The target was UPF0346 protein GTNG_1419 from Geobacillus thermodenitrificans.

Target sequence: MEKSFYRYLLRFRHGYEEDPVVRFANGAYDDHGFPKGSADYEELSGYLELNGDYLESMVIFDELWEQFLHET

Starting nanobody (VHH) sequence: QLQLVESGGGLVQAGGSLRLSCTASGSTFYMGWFRQGPGKEREFVASIFVGGGVTYYVDSVKGRFTISRDNAKNTLYLQMNSLKSEDTAVYYCAAKQIYGGELLNHWGKGTRVTVSS

The predicted pose of the binder on its target:
Amino acid sequence: MEKSFYRYLLRFRHGYEEDPVVRFANGAYDDHGFPKGSADYEELSGYLELNGDYLESMVIFDELWEQFLHET
Amino acid sequence: QLQLVESGGGLVQAGGSLRLSCTASGSTFYMGWFRQGPGKEREFVASIFVGGGVTYYVDSVKGRFTISRDNAKNTLYLQMNSLKSEDTAVYYCAAKQIYGGELLNHWGKGTRVTVSS
């Protein structure tokens, strides 16, 4: 099973744009610089702090990251 | 299958309050409320993460509505204060669940809220 936070996140793209999870998923999809192969929390969180203007708060990332880990 | 059962809808005067409930039959990680007013598309109202309890609201309800959960009862709430006629809608509970490695999206049947002037 390939483990990629990016591929996990893309599953949330379909929904209402007022939902910040949907906005995060679609923003990451449109972000050509997103580290698509990363499974490293520090790399992803650091990238999003600097480049993730589509992410309403880092808490959203942390919640989805914890759920992503539970799938493994 | 995960079951979502809403309750608490009804008729209320403008300026009044209602509390909606939604009981889930199984584990979820992200829950929310949506609504569909007469002749309108279904729209997002509010959401909550089960883990950290972080909440989000559409701008039109901020300061008036509060989403919350009782984890022991596996029950989602929406406290609606200062209700306006434009809040009239069928309110739907929604949840995301990971089951067998799959992301599943579930909807309740809805509960009707009517705000009269």
């Amino acid at each position: 099973m390939e483990k990629s936070f990016y591929r996990y996140l893309l599953r949330f793209r379909h929904g209402y744009e007022e939902d910040p999870v949907v906005r995060f998923a679609n923003g990451a999809y449109d972000d050509h610089g997103f580290p698509k192969g990363s499974a490293d929390y520090e790399e992803l969180s650091g990238y999003l702090e600097l480049n993730g203007d589509y992410l309403e708060s880092m808490v959203i990332f942390d919640e989805l990251w914890e759920q992503f880990l539970h799938e493994t | 299958q995960l079951q979502l059962v809403e309750s608490g809808g009804g008729l209320v005067q403008a300026g009044g309050s209602l509390r909606l409930s939604c009981t889930a039959s199984g584990s979820t990680f992200y829950m929310g409320w949506f609504r569909q007013g007469p002749g309108k598309e279904r729209e997002f109202v509010a959401s909550i993460f089960v883990g950290g309890g972080v909440t989000y609201y559409v701008d039109s309800v901020k300061g008036r509505f509060t989403i919350s959960r009782d984890n022991a009862k596996n029950t989602l709430y929406l406290q609606m204060n200062s209700l306006k006629s434009e809040d009239t809608a069928v309110y739907y509970c929604a949840a995301k669940q990971i089951y067998g490695g799959e992301l599943l999206n579930h909807w309740g049947k809805g509960t009707r809220v009517t705000v009269s002037s």

All structures and binding outcomes described here were computed, not measured.

The first candidate carried E102R (numbered sequentially along the chain), a change predicted to spare affinity for the target. The binder's Glu102 had only grazed the target's Arg11, and the new arginine did no more than brush target Arg11 and Glu71. Elsewhere, binder Phe49 lost its packing against target Leu64. Tolerance of a full charge reversal suggested that the charge here contributed little. The starting design remained the incumbent, the best design so far.

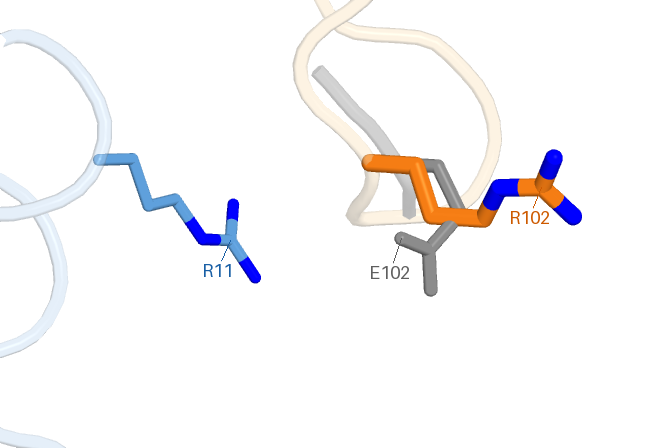
E102R beside the target's Arg11, with the old side chain in gray, the new one in orange and target residues in blue. In every panel, a dashed line is a polar contact in that particular model; the text counts only contacts that most of the models share.

Next came I98S together with G100T, and the predicted call was no effect on binding. The binder's Ile98 had rested against target Glu71, whereas serine found no lasting partner, and Thr100 only skimmed target Arg11 and Glu71. Hydrogen bonds appeared from binder Arg42 to target Tyr16 and from the backbone of binder Tyr99 to target Arg11. However, some packing was lost, and binder Glu43 came close to the similarly charged target Glu18. Gains and losses may have cancelled, and neither change was kept.

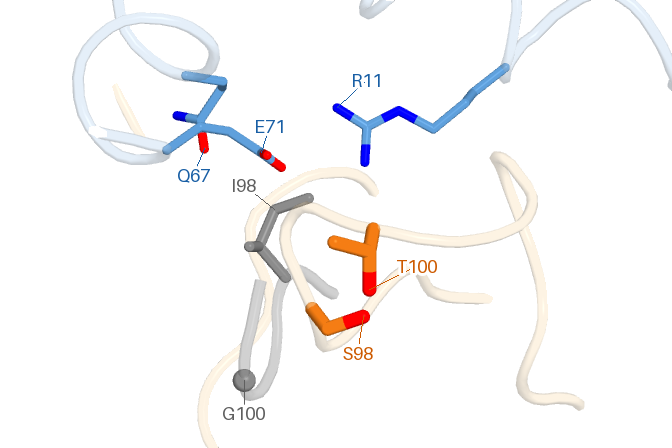
I98S and G100T with the target's Arg11, Gln67 and Glu71.

Per the model, Y30L combined with G52S probably lowered affinity for the target. In the incumbent, binder Tyr30 hydrogen-bonded to target Asp19 and lay against both Asp19 and Val21, while the backbone of binder Gly52 bonded to target Glu63. The candidate could not be placed reliably, so its contacts were unknown. Leucine lacks tyrosine's hydroxyl, which offered a plausible cause, but this pairing could not assign blame to either change. Both were dropped.

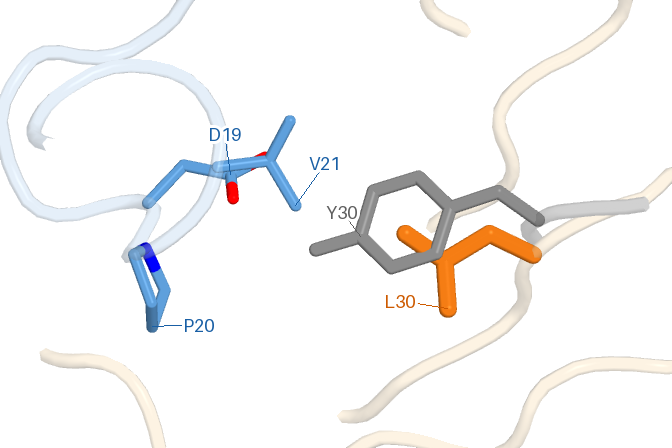
Y30L with the target's Asp19, Pro20 and Val21.

Following V54A, the target was expected to be bound far better than by the incumbent. The binder's Val54 had packed against Val59 on a target helix, and the smaller alanine made only light contact there. Binder Phe49 also came away from target Leu64. These contacts did not explain so large a gain, although one possibility was that the branched valine had crowded the helix. V54A was carried forward in the new incumbent.

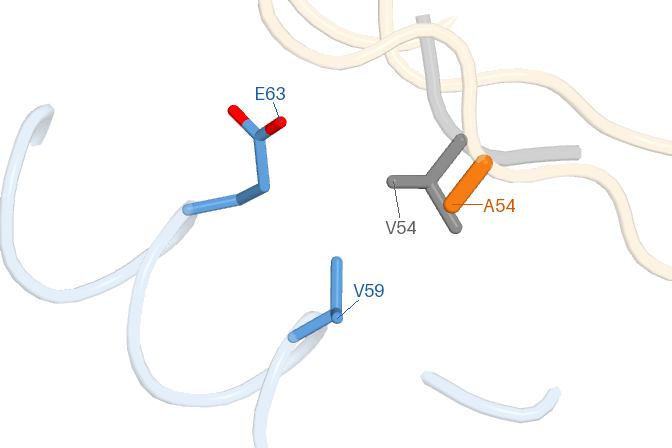
V54A with the target's Val59 and Glu63.

What G51Y did to predicted binding was weaken it. The binder's Gly51 had lightly touched target Glu63, but tyrosine made no consistent contact with the target. The backbone bond from binder Gly52 to Glu63 disappeared, binder Tyr56 left target Glu56, and binder Phe49 traded target Ile60 for Leu64. The bulky ring seemed to have disturbed its neighbours while offering nothing of its own, and the incumbent stayed.

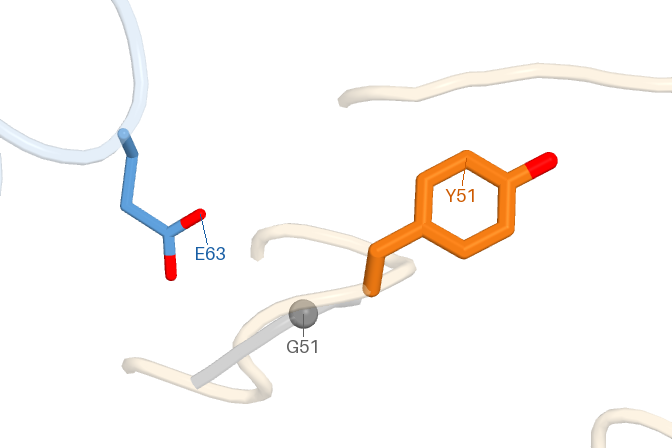
G51Y with the target's Glu63.

With F29Y, the binder ranked far below the incumbent in predicted binding. Its Phe29 had nestled against the target's Phe12 and Gln67, both on helices, and the tyrosine version had no trustworthy placement. The side chains differ only by a hydroxyl. A polar group is costly to bury without a partner, so the site may have been too snug or too nonpolar to accept it. Phe29 was retained.

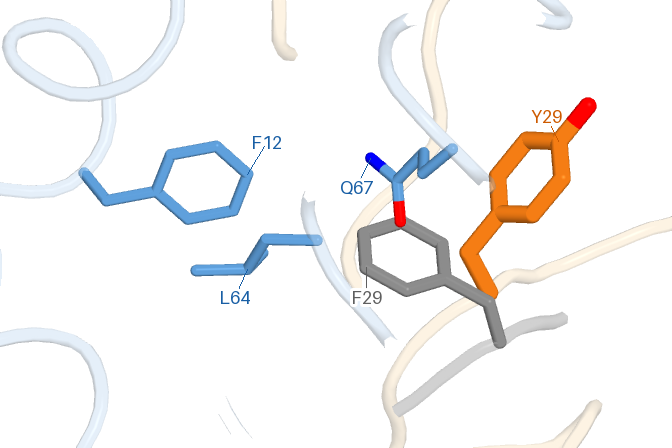
F29Y with the target's Phe12, Leu64 and Gln67.

The Y30D change severely compromised computed affinity for the target. It removed the binder ring that had covered target Asp19 and Val21, along with the hydroxyl available to bond to Asp19, and the resulting complex was too uncertain to interpret. In the original arrangement, aspartate would have put a negative charge near that acidic target residue, so repulsion may have compounded the lost packing. The change was discarded.

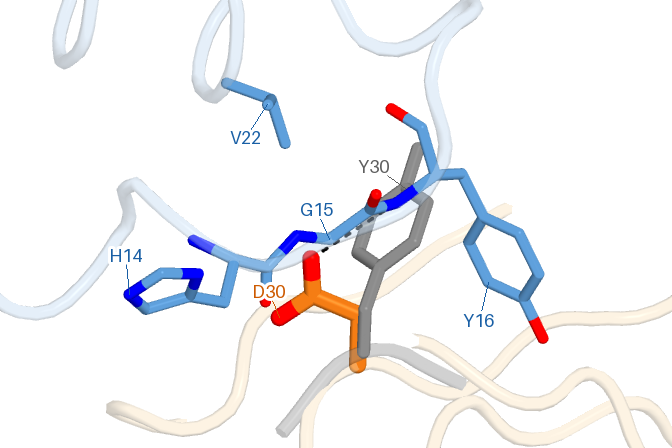
Y30D, with the old binder laid onto the new pose, and the target's His14, Gly15, Tyr16 and Val22.

The next candidate paired Y30R with F49Y, and the prediction was sharply reduced binding. Binder Tyr30 had engaged target Asp19 and Val21, and binder Phe49 had sat against target Val21, Ile60 and Glu63. No dependable bound arrangement emerged afterwards. Arginine could in principle pair with Asp19, but it lacks an aromatic ring, and Tyr49 brought a hydroxyl to a largely nonpolar patch. Either change or both could have been responsible, and neither was adopted.

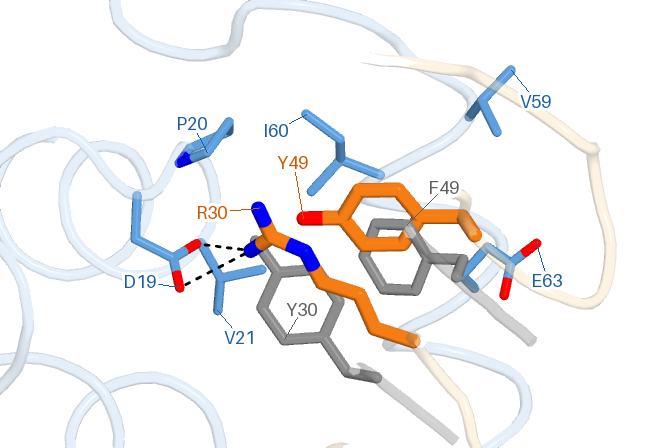
Y30R and F49Y with the target's Asp19, Pro20, Val21, Val59, Ile60 and Glu63.

According to the model, G51S probably boosted affinity for the target. Like the glycine before it, binder Ser51 only grazed target Glu63, and the backbone bond from binder Gly52 to Glu63 was lost, so the contacts did not account for the gain. Serine may have steadied the loop, being less flexible than glycine without tyrosine's bulk. Because G51Y had lost the same bond, that loss alone was unlikely to explain its poorer result. G51S joined V54A in the incumbent.

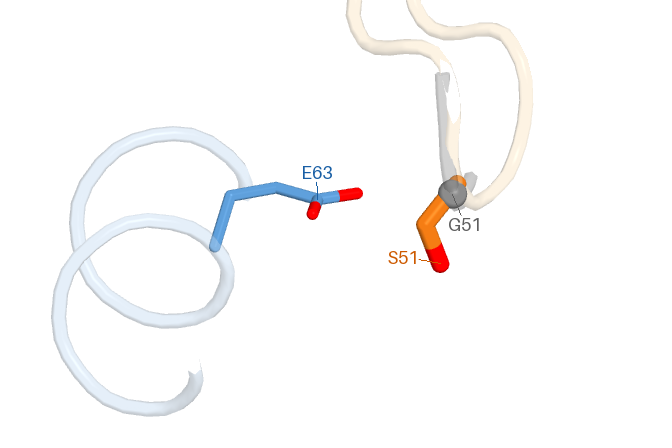
G51S with the target's Glu63.

After G52V, the target was predicted to be bound about as well as by the incumbent. Binder Gly52 had by now been making only slight contact with target Glu63, and valine packed properly against it. A nonpolar side chain may gain little from leaning on a charged, flexible one, and here the added contact brought no clear advantage. Gly52 stayed.

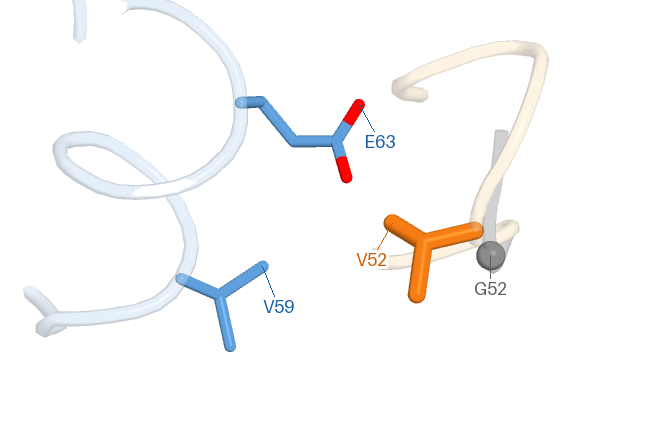
G52V with the target's Val59 and Glu63.

What S47L did to modelled binding was leave it much as it was. Leucine turned the binder's faint contact with target Pro20 into real packing. Binder Phe34 also met target Asp19, binder Ala54 met target Glu63, and binder Arg42 gained a backbone bond to target Tyr16. In exchange, binder Phe44 left target Glu18 and Asp19, and binder Tyr56 lost a hydrogen bond to target Ser57. This looked like a redistribution of contacts, and it was not kept.

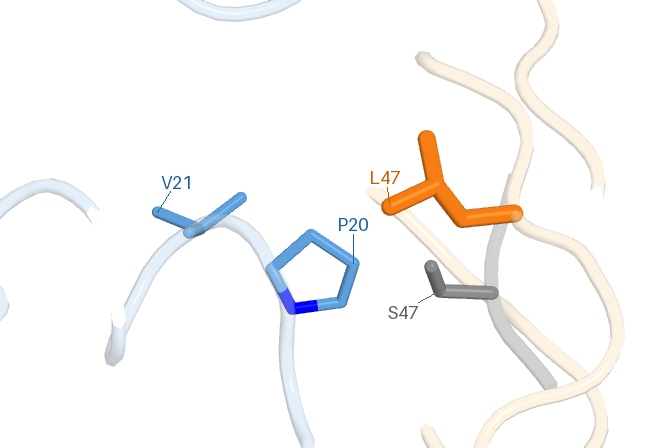
S47L with the target's Pro20 and Val21.

With I98F, the candidate ranked alongside the incumbent in predicted affinity. Where binder Ile98 had leaned on target Glu71, phenylalanine spread across target Tyr8, Phe12, Gln67 and Glu71. Binder Gly52 regained its backbone bond to target Glu63, while binder Val58 parted from target Glu18. Since neither this larger residue nor the earlier serine had moved the outcome, position 98 appeared to matter little. The incumbent was unchanged.

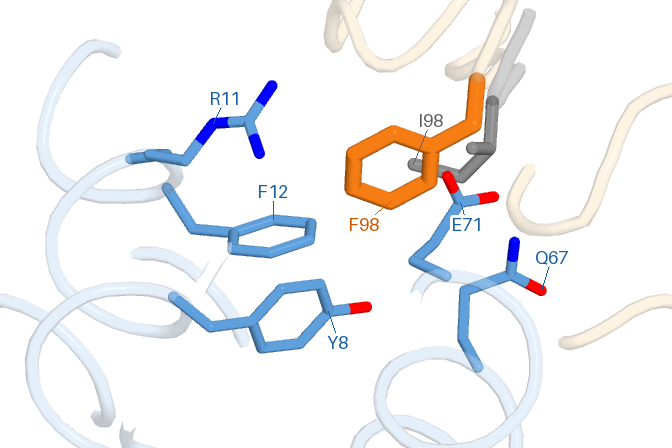
I98F with the target's Tyr8, Arg11, Phe12, Gln67 and Glu71.

The F29S change was predicted to compromise affinity heavily. Serine is too small and polar to replace the binder ring that had lain against target Phe12 and Gln67, and the model found no convincing way to seat this candidate. Together with F29Y, the result suggested a demanding site, which tolerated neither removal of the ring nor a hydroxyl added to it. Phe29 again stayed.

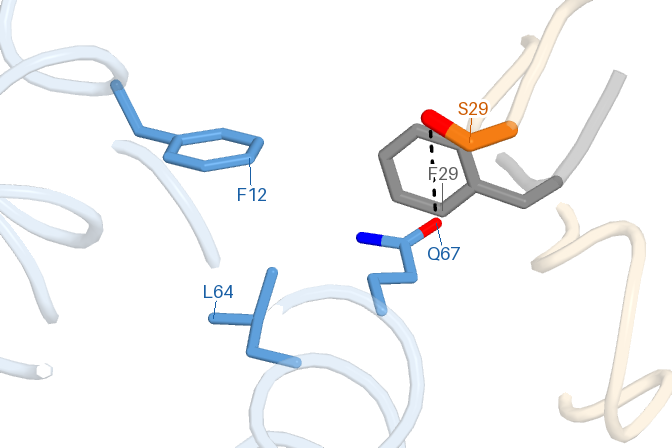
F29S with the target's Phe12, Leu64 and Gln67.

For F49M, the computed verdict was greatly reduced binding. Binder Phe49 had been pressed against Ile60 and Glu63 on a target helix, and with methionine the binder's position became uncertain. Methionine is also hydrophobic, so nonpolar character alone was apparently insufficient. The flat, rigid ring probably fitted this surface in a way that a flexible chain could not. The change was rejected.

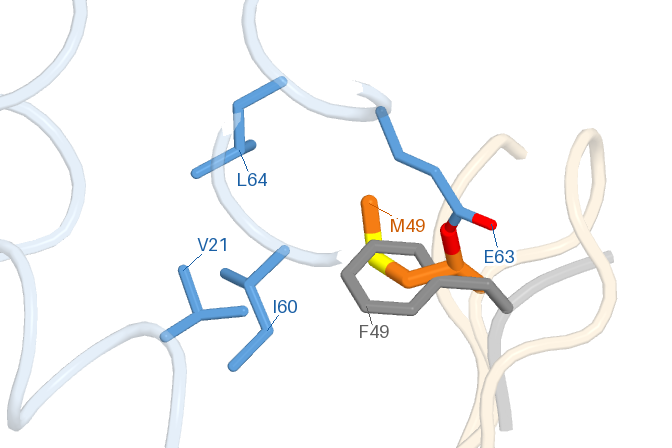
F49M with the target's Val21, Ile60, Glu63 and Leu64.

Per the model, E102D together with L103G probably raised affinity for the target. Binder Asp102 brushed target Arg11 just as glutamate had, while Gly103 kept only a trace of leucine's packing against target Arg11 and Phe12. The gains appeared nearby, where binder Tyr99 settled against target Gln67 and His70 and formed a backbone bond to Gln67. A trimmer, more flexible loop may have allowed this, although neither change was tested alone. Both entered the incumbent.

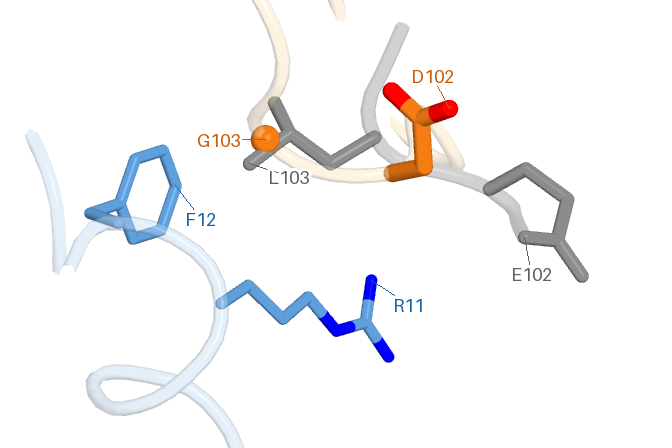
E102D and L103G with the target's Arg11 and Phe12.

Following I98T, the target was expected to be held about as tightly as before. In the new incumbent, binder Ile98 made only glancing contact with target Gln67, and threonine did the same. Exchanging a nonpolar branched residue for a smaller polar one presumably cost little because so little rested on it. Ile98 was left in place.

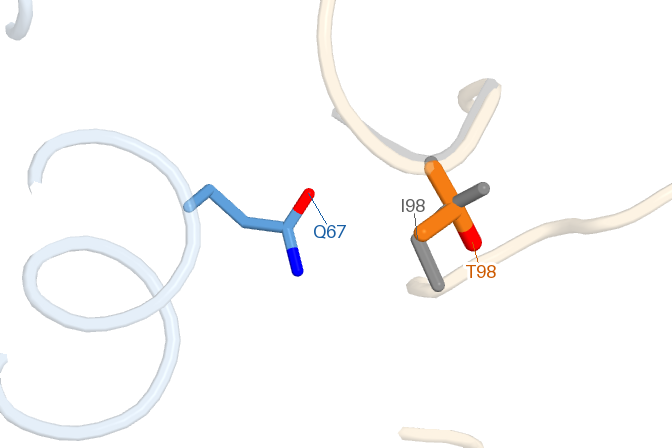
I98T with the target's Gln67.

What K96F did to predicted binding was weaken it drastically. Binder Lys96 had packed against target Phe12, and phenylalanine kept that contact while also reaching target Val21. However, binder Tyr99 lost its backbone bond and packing with target Gln67, which binder Ile98 now leaned on, and binder Val58 left target Glu18. The wide ring may have displaced the loop where a slender lysine had fitted, or the positive charge may have mattered on this acidic target. Lys96 was retained.

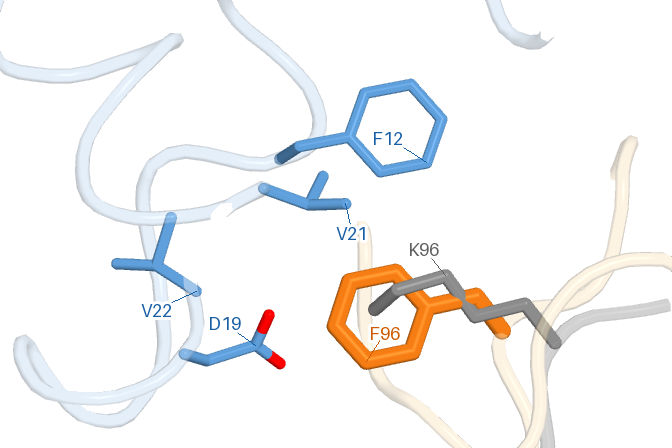
K96F with the target's Phe12, Asp19, Val21 and Val22.

With Y30L, this time alone, the candidate fell below the incumbent in computed binding. Binder Leu30 lost tyrosine's hydrogen bond and packing with target Asp19 and scarcely reached target Val21, from which binder Phe49 also withdrew. This showed that Y30L could be unfavourable without G52S, at least in this later design. It also supported the inference that the site preferred a ring bearing a hydrogen-bond donor. Tyr30 stayed.

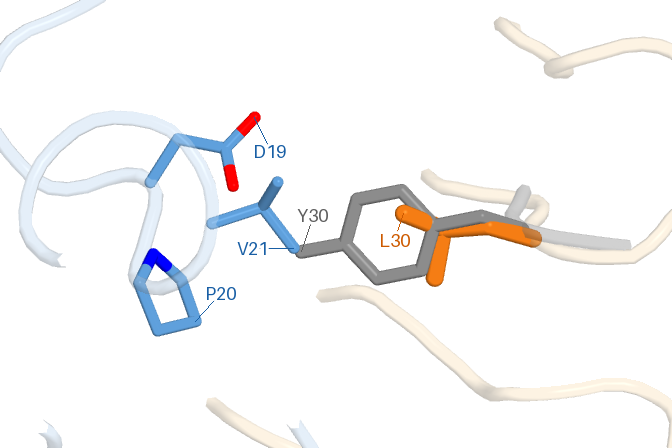
Y30L with the target's Asp19, Pro20 and Val21.

The I98T and Y99N changes together were predicted to spare affinity for the target. Binder position 98 still just skimmed target Gln67. Asn99, however, made no stable contact, giving up tyrosine's hydrogen bond to target Glu66, its backbone bond to Gln67 and its packing against target Gln67 and His70. Binder Phe49 also lost target Val21. The contacts did not explain why this cost so little, and the result cast doubt on Tyr99 as the source of the earlier loop gain. The incumbent stood.

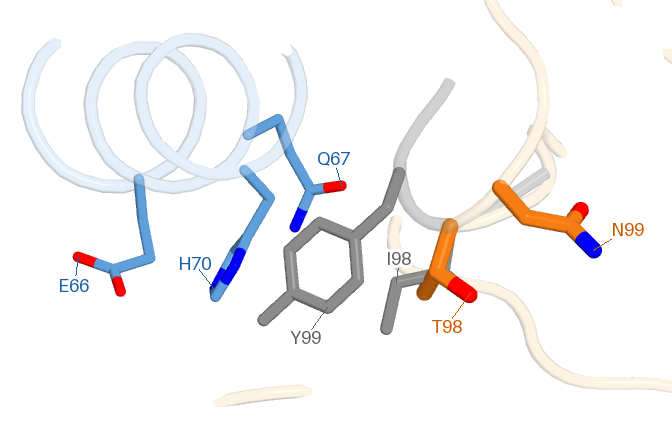
I98T and Y99N with the target's Glu66, Gln67 and His70.

The best design overall carried G51S, V54A, E102D and L103G. It was predicted to bind far better than the starting nanobody, and its interface was modelled with confidence.

Final sequence: QLQLVESGGGLVQAGGSLRLSCTASGSTFYMGWFRQGPGKEREFVASIFVSGGATYYVDSVKGRFTISRDNAKNTLYLQMNSLKSEDTAVYYCAAKQIYGGDGLNHWGKGTRVTVSS

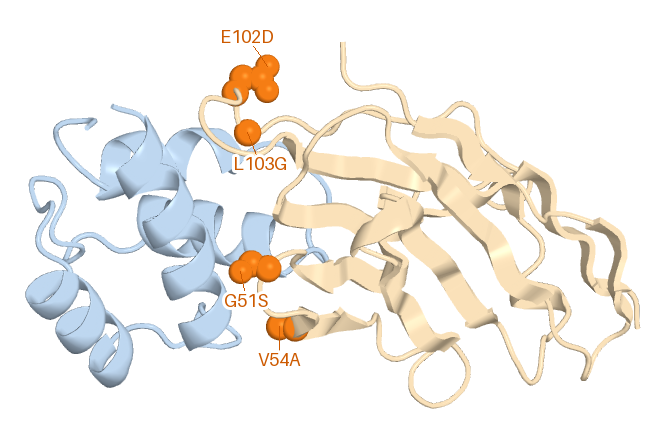
The whole final complex, with the target in pale blue, the binder in pale orange and the side chains that differ from the start as orange spheres.

Taken together, the predictions favoured a binder that kept its aromatic anchors. Position 29 called for phenylalanine against target Phe12, Leu64 and Gln67. Position 30 called for tyrosine, bonding to target Asp19 and covering Val21, and position 49 for phenylalanine against target Val21, Ile60 and Glu63. At binder position 96, beside target Phe12, lysine was strongly preferred to phenylalanine. The binder's Phe34, Arg42, Phe44, Tyr56, Val58 and Trp107 lined the target stretch from Tyr16 to Pro20, but were never varied, so their needs remained untested. The final model also showed backbone bonds from binder Gly52, Gly100 and Gly101 to target Glu63, Glu71 and Arg11, respectively.

Around the anchors, the predictions favoured small binder residues: alanine at 54 facing target Val59, serine at 51 near target Glu63, and aspartate with glycine at 102 and 103, supported only as a pair. Extra packing at binder positions 47, 52 and 98 brought no clear benefit, and the replacements tried at 98 and 99 were tolerated. What the predictions advised against was a bulky ring at 51 or 96 and the replacement of an aromatic anchor, even by something as similar as tyrosine at 29 or methionine at 49.